Antibody variants against a VRR-NUC domain-containing protein

Target, a VRR-NUC domain-containing protein or one domain of it: MRESEIERRLAVSVKKMGGMAVKFTSPGLDGVPDRIVLLPGRKIAFVELKAPGKKPRPLQVKRMRQLKSLGFPVYVVDGVEQIGGVLDEICAT

Starting antibody Fv: VH: EVQLVESGGGLVQPGRSLRLSCTASGFTFSDYAMDWVRQAPGKGLEWVAEIETPDVYDHTEYAESVKGRFTISRDDSKSIVYLQMNSLRTEDTALYYCTRLDYVDGKGGIYFYMDVWGKGTTVTVSS VL: DIQMTQSPSSVSASVGDRVTITCRASQSIDTFLNWYQQKPGKAPKLLIYKASSLYSGVPSRFSGSGSGTDFTLTISSLQPEDFASYFCQQDYDAPLTFGGGTKVEME

In silico complex, binder last:
Amino acid sequence: MRESEIERRLAVSVKKMGGMAVKFTSPGLDGVPDRIVLLPGRKIAFVELKAPGKKPRPLQVKRMRQLKSLGFPVYVVDGVEQIGGVLDEICAT
Amino acid sequence: EVQLVESGGGLVQPGRSLRLSCTASGFTFSDYAMDWVRQAPGKGLEWVAEIETPDVYDHTEYAESVKGRFTISRDDSKSIVYLQMNSLRTEDTALYYCTRLDYVDGKGGIYFYMDVWGKGTTVTVSS
Amino acid sequence: DIQMTQSPSSVSASVGDRVTITCRASQSIDTFLNWYQQKPGKAPKLLIYKASSLYSGVPSRFSGSGSGTDFTLTISSLQPEDFASYFCQQDYDAPLTFGGGTKVEME
Repeated sequence: MRESEIERRLAVSVKKMGGMAVKFTSPGLDGVPDRIVLLPGRKIAFVELKAPGKKPRPLQVKRMRQLKSLGFPVYVVDGVEQIGGVLDEICAT
Repeated sequence: EVQLVESGGGLVQPGRSLRLSCTASGFTFSDYAMDWVRQAPGKGLEWVAEIETPDVYDHTEYAESVKGRFTISRDDSKSIVYLQMNSLRTEDTALYYCTRLDYVDGKGGIYFYMDVWGKGTTVTVSS
Repeated sequence: DIQMTQSPSSVSASVGDRVTITCRASQSIDTFLNWYQQKPGKAPKLLIYKASSLYSGVPSRFSGSGSGTDFTLTISSLQPEDFASYFCQQDYDAPLTFGGGTKVEME
């Protein structure tokens, strides 16, 4: 499955839960995760999308560690089967 | 009653253009992805194009055989999906169906399926 | 692109027969598979989604099974209204693709 198809299904799932999966861009900061997931009840996480078998680049790994050190949940999703579990974890926080 | 009604088909010469329309009624159009599927005379089904809801994900996809020639678009205020067909070829001759894409959650995430079909509009490309 | 190979291309059967149609994907598509029925001169209609889930209003004599690359549609006891063409379709990845179809016709 292509990365764009996984990303689409994440966005659809998040909307179904009453949330937003917004594209995350930072002009002055490279390697940020692809999406910010916002769910009701002030739930927030950063999500990096990858095609199956692909891994985050070293700079992306560094950015994810920085976000985690600030206390934000950060996920790598490389398969559509992971989406449900990731969203359940975000809701539980 | 949920309905999809295609229009705009006809007889055209190769190299010409045609625009198909699909008017939706009986459901909240802006909640659904929409597809075009075609069927050549006596042949099977061929997926042509898809457009997602722009407020969720700005996404269009095309079959390789139509990429660069066909453009799918939607007007949510009118509940219409369009297929602009340029540079038509004889192999584009088919009955063109408009479909609604619904979904369900499962272990693998979102599963899509075409739950509503129109009756189709015929496009004939012939010299 | 994911190729869907459907077999047989046609089957002759009688009312009451058990009919089995197979569909094979060129790569794993997990359970992202749908089945459609098309009667002559009519639009297709959905029978099965998610490989094995029966769509609303579809008779229970229809069943789907499989995951990965191999899928089966079964009609447990063929009825007169079941003489039609049947198509599998993957929704795993774009471009979406259909099987070539199976025509179920009266013997």

The site centers on a target helix bearing positive side chains (Arg8, Arg9, Lys15, Lys16), acidic Glu5 and Glu7, and nonpolar Ala11 and Val12. Met1, Arg2 and Val80 extend it. Antibody residues carry H: or L: for the heavy or light chain, numbered sequentially along each; unprefixed residues are the target's. Each variant is made from, and compared with, the best design so far, called the template. All structures and outcomes here are computed, and none comes from a measurement.

1. What does H:Phe112Asp do in CDR-H3? It is predicted to weaken binding greatly. The phenylalanine lies against Arg8 and Arg9. An acid might seem a natural partner for them, but the variant cannot be placed reliably on the target, which suggests that charge is no substitute for the ring's packing.

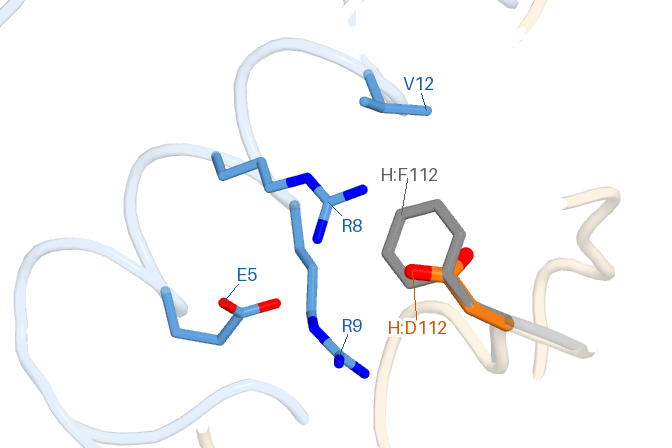
H:Phe112Asp is overlaid on the template's pose, with the old side chain gray, the new one orange, and target Glu5, Arg8, Arg9 and Val12 blue. The close-ups each come from a single predicted structure, whose polar contacts are dashed; the text follows the consensus of the predictions, so the two can differ.

2. How does H:Tyr57Gln fare in CDR-H2? Predicted affinity decreases sharply. Tyrosine rests on Glu7 and Arg8 and hydrogen-bonds to Glu7 and the Ser4 backbone. Glutamine yields no dependable binding geometry, perhaps because it lacks the broad aromatic face.

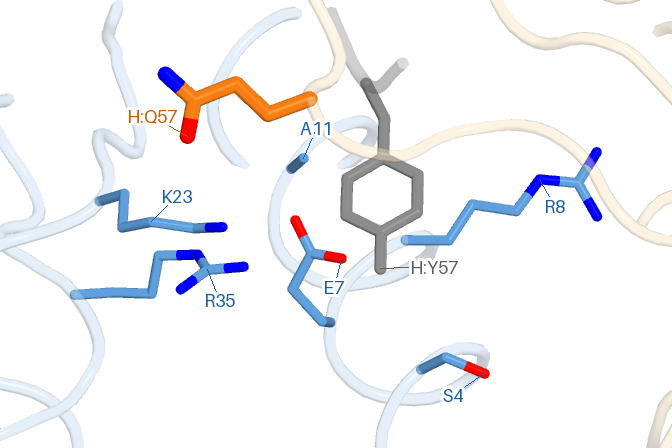
H:Tyr57Gln is shown with target Ser4, Glu7, Arg8 and Arg35.

3. What comes of H:Leu101Glu in CDR-H3? The edit is predicted to strengthen binding. Leucine only grazes Arg8, whereas glutamate forms a salt bridge with it, joining H:Glu50 and H:Glu52. That pairing probably explains the gain, although other contacts also change: H:Phe112 reaches Val12, and L:Phe32 leaves Arg9. This variant becomes the template.

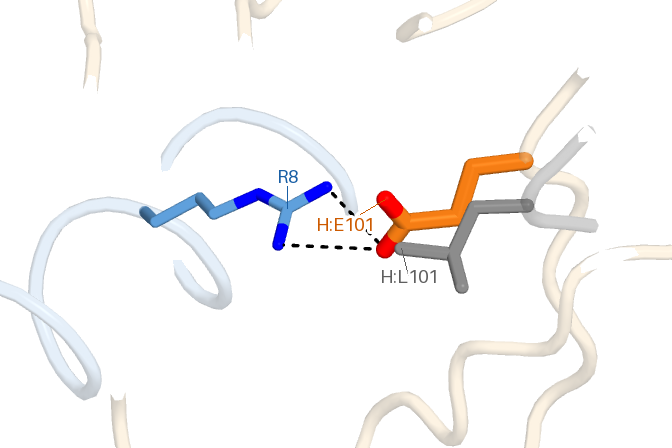
H:Leu101Glu is shown beside target Arg8.

4. What if CDR-H3 takes H:Ile110Tyr + H:Phe112Glu? The pair is predicted to be severely damaging. In the template, both residues cover Arg9 and Val12, and the phenylalanine also meets Arg8. The variant has no trustworthy pose, and this result alone cannot divide the blame.

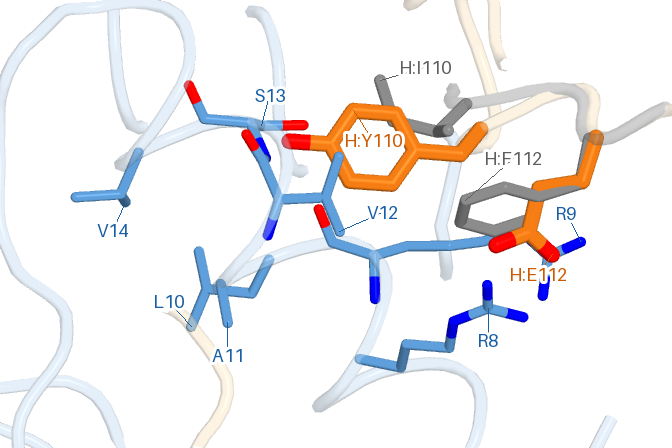
H:Ile110Tyr + H:Phe112Glu is overlaid on the template's pose, along target Arg8 through Val14.

5. How does a small, neutral side chain do, in H:Phe112Ser? Predicted affinity again decreases steeply. Serine is too short to reproduce the ring's reach across Arg8, Arg9 and Val12, and no convincing complex emerges. The trouble with aspartate was therefore probably more than its charge.

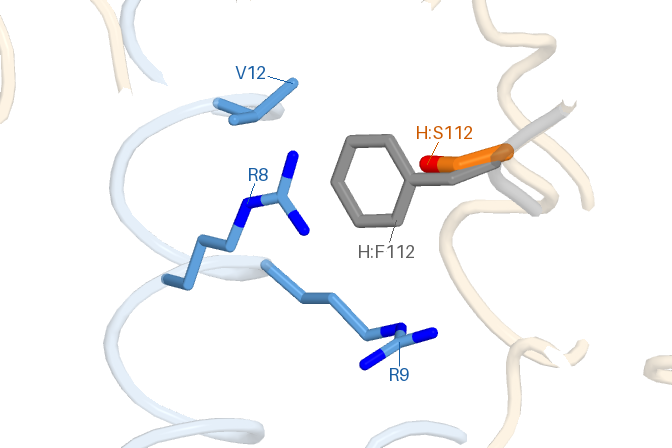
H:Phe112Ser is overlaid on the template's pose, near target Arg8, Arg9 and Val12.

6. What is the effect of H:Val56Leu in CDR-H2? It is predicted to be tolerated, with about the same affinity. Valine touches Arg8 and Val12 in this template, while leucine touches Ala11, and L:Phe32 regains Arg9. One set of packing contacts appears to offset the other, and the template keeps valine.

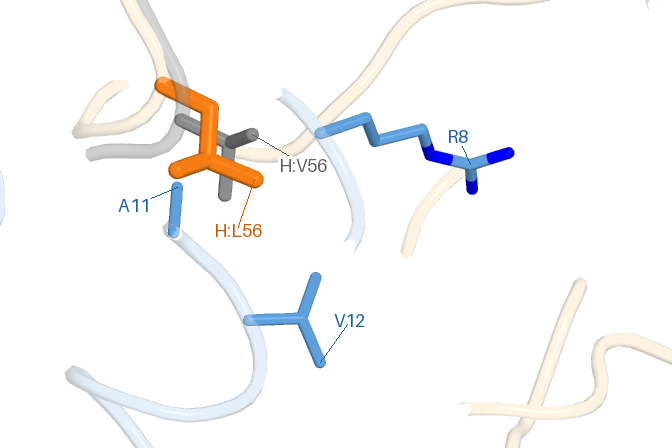
H:Val56Leu is shown with target Arg8, Ala11 and Val12.

7. What happens with H:Asp55Lys + H:Phe112Trp? Together they are predicted to weaken binding greatly. The first edit puts a positive charge where CDR-H2 had a salt bridge to Lys15, and the second enlarges the ring over Arg8, Arg9 and Val12. Repulsion and crowding are both plausible, but with two edits and an uncertain pose, neither is established.

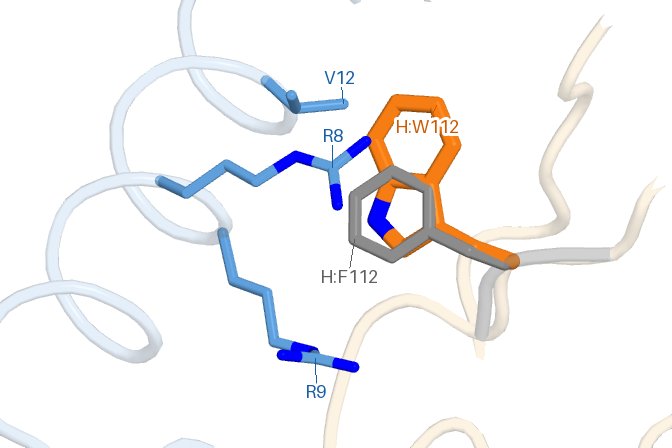
The H:Phe112Trp edit is overlaid on the template's pose, by target Arg8, Arg9 and Val12.

8. Where does L:Ala94Lys in CDR-L3 lead? Predicted affinity increases. Lysine keeps alanine's backbone hydrogen bond to Arg2 and adds packing and a salt bridge with Glu5, while acidic L:Asp93 no longer sits close to that glutamate. These changes seem to outweigh the lysine's nearness to positive Arg8. The edit is carried into the template.

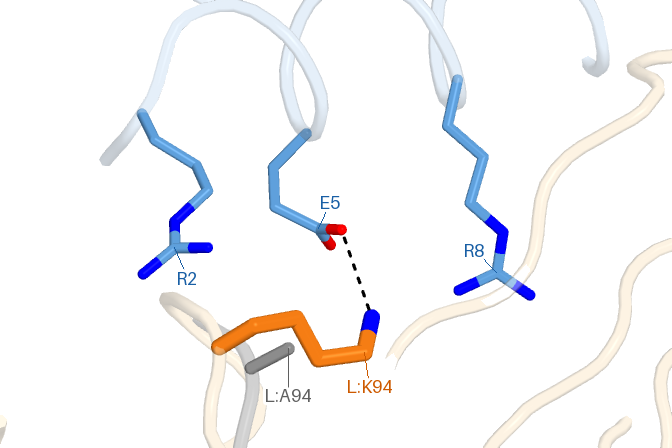
L:Ala94Lys is shown among target Arg2, Glu5 and Arg8.

9. What does H:Phe112Glu do by itself? It is predicted to be highly damaging. Without the ring against Arg8, Arg9 and Val12, the antibody has no well-defined placement. This edit could alone account for variant 4, though that does not clear its partner.

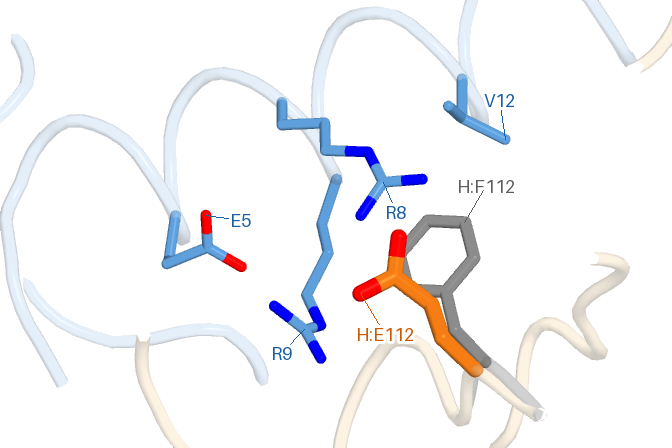
H:Phe112Glu is overlaid on the template's pose, with target Glu5, Arg8, Arg9 and Val12.

10. How does H:Tyr57Glu + L:Asp93Glu compare? The combination is predicted to weaken binding. H:Glu57 exchanges tyrosine's contacts with Glu7 and Arg8 for packing against Lys23 and a salt bridge to Arg35. In CDR-L3, L:Glu93 retains the bonds to Arg2 but lies against Glu5 instead of Met1, and H:Glu61 loses its bridge to Arg2. The new contacts apparently fail to repay the old, though either edit could be responsible.

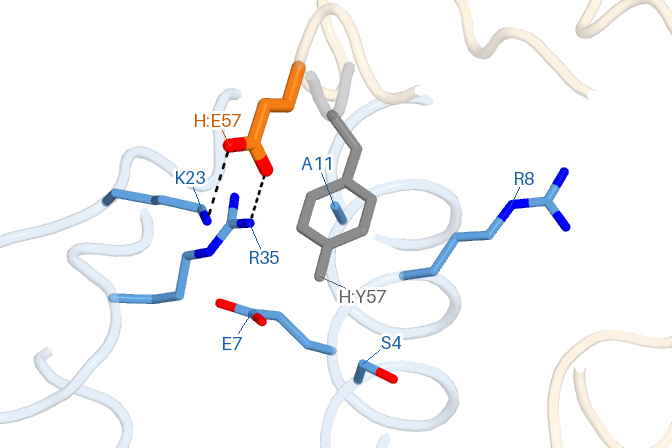
The H:Tyr57Glu edit is shown with target Glu7, Arg8, Lys23 and Arg35.

11. What follows from trimming CDR-H3 with H:Ile110Val? Predicted affinity is essentially unchanged. Valine keeps the backbone hydrogen bond and packing with Arg9 but no longer reaches Val12. Elsewhere, H:Asp31 gains a salt bridge to Lys15. A slightly smaller branched side chain seems to suffice, and the template retains isoleucine.

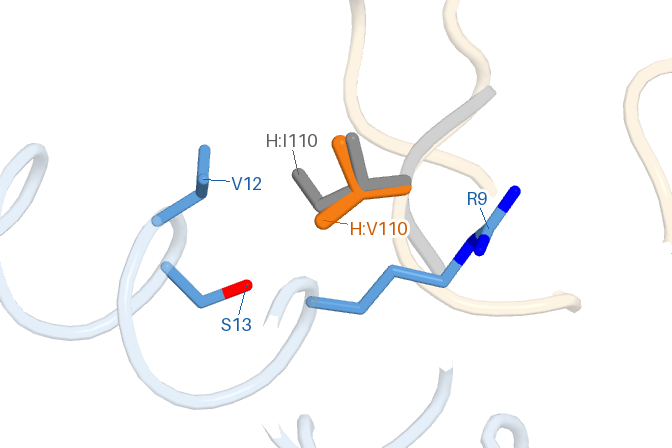
H:Ile110Val is shown with target Arg9, Val12 and Ser13.

12. What about L:Asp93Tyr? This edit is predicted to weaken binding substantially. Aspartate nestles against Met1 and Arg2, holding the arginine by a salt bridge and a hydrogen bond to its backbone. Tyrosine instead meets Pro52 in a shifted pose, which also costs H:Glu61 its bridge to Arg2 and H:Ile110 its packing with Arg9. The acid probably helps anchor the target's N-terminus.

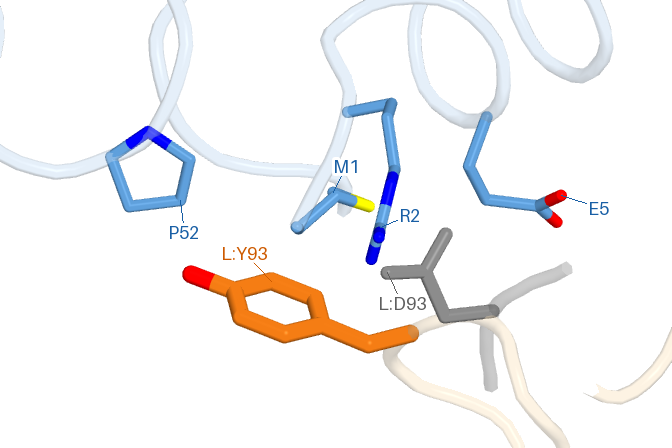
L:Asp93Tyr is shown with target Met1, Arg2, Glu5 and Pro52.

13. How does H:Tyr57Phe + H:Gly108Pro turn out? The pair is predicted to be advantageous. Phenylalanine gives up the hydrogen bond to Glu7 but still lies against Glu7 and Arg8, and adds Ser4 and Arg35. In CDR-H3, proline settles onto Val80 and Glu81, which glycine scarcely reached, and may also stiffen the loop. Neither edit is tested alone, so the credit cannot be assigned. Both enter the template.

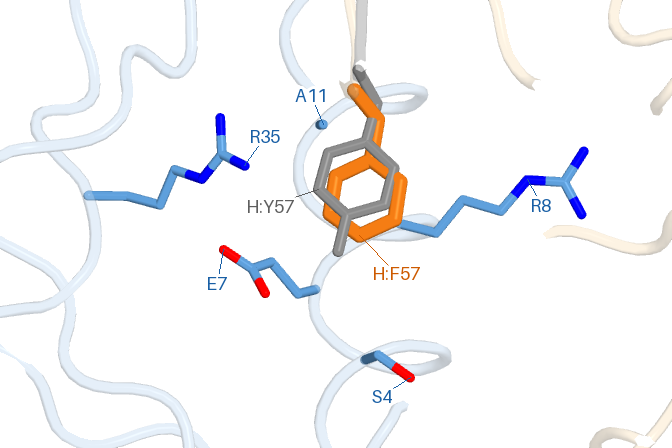
The H:Tyr57Phe edit is shown with target Ser4, Glu7, Arg8 and Arg35.

14. What does an amide bring, in H:Phe112Asn? Predicted affinity decreases by a wide margin. The ring spanning Arg8, Arg9 and Val12 is gone, and the complex cannot be modelled with confidence. As with the other polar replacements, lost packing is the likely cause.

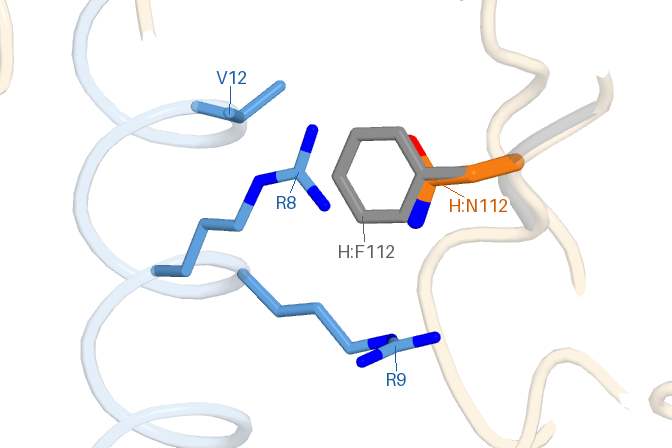
H:Phe112Asn is overlaid on the template's pose, beside target Arg8, Arg9 and Val12.

15. How does H:Ile110Tyr behave alone? It is predicted to be very damaging. The backbone hydrogen bond to Arg9 survives, but the side chain leaves that arginine and lies along Val12, Ser13 and Lys16. H:Asp105 loses its packing and salt bridge with Lys16. The bulky ring appears to displace useful contacts, at a cost that a new backbone hydrogen bond between H:Pro108 and Glu81 does not cover.

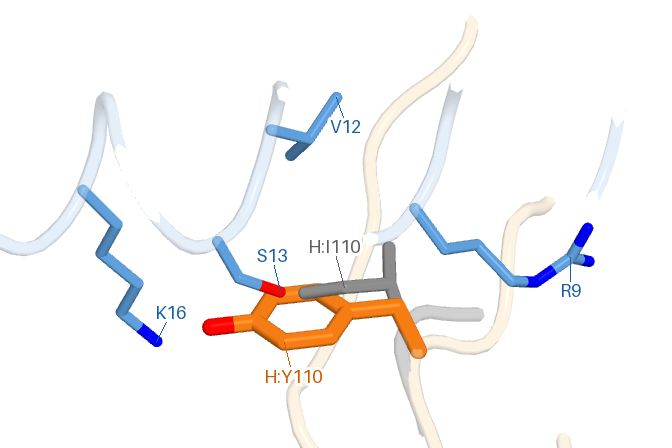
H:Ile110Tyr is shown with target Arg9, Val12, Ser13 and Lys16.

The best design overall is variant 13, carrying H:Tyr57Phe + H:Leu101Glu + H:Gly108Pro + L:Ala94Lys. It is predicted to bind far more strongly than the start, with a confidently modelled interface.

Its sequence: VH: EVQLVESGGGLVQPGRSLRLSCTASGFTFSDYAMDWVRQAPGKGLEWVAEIETPDVFDHTEYAESVKGRFTISRDDSKSIVYLQMNSLRTEDTALYYCTREDYVDGKPGIYFYMDVWGKGTTVTVSS VL: DIQMTQSPSSVSASVGDRVTITCRASQSIDTFLNWYQQKPGKAPKLLIYKASSLYSGVPSRFSGSGSGTDFTLTISSLQPEDFASYFCQQDYDKPLTFGGGTKVEME

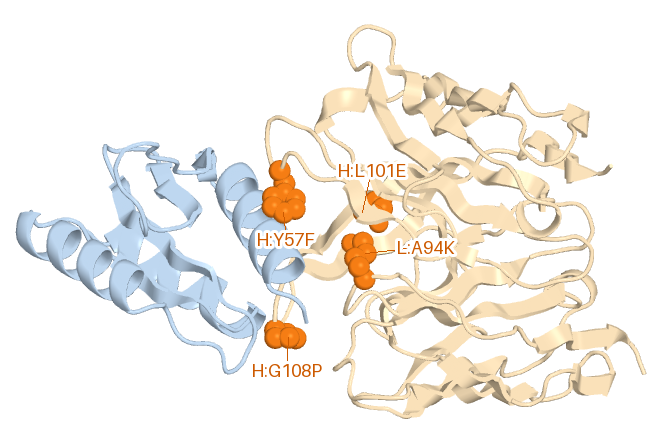
The whole final complex shows the target in pale blue and the antibody in pale orange, with side chains that differ from the start as orange spheres.

For this target, the predictions favor a nonpolar center surrounded by matched charges. The center needs phenylalanine at H:112 over Arg8, Arg9 and Val12, a branched aliphatic residue such as isoleucine or valine at H:110, and an aromatic ring at H:57. Phenylalanine at H:57 is favored together with proline at H:108, while H:56 accepts valine or leucine.

Around that center, they favor acids facing the target's basic residues: H:50, H:52 and H:101 toward Arg8, H:55 toward Lys15, H:105 toward Lys16, and L:93 toward Arg2. Lysine at L:94 supplies the opposite charge for Glu5. The predictions argue against small polar or acidic residues at H:112, even with arginines nearby, against removing the ring at H:57, and against tyrosine at H:110 or L:93.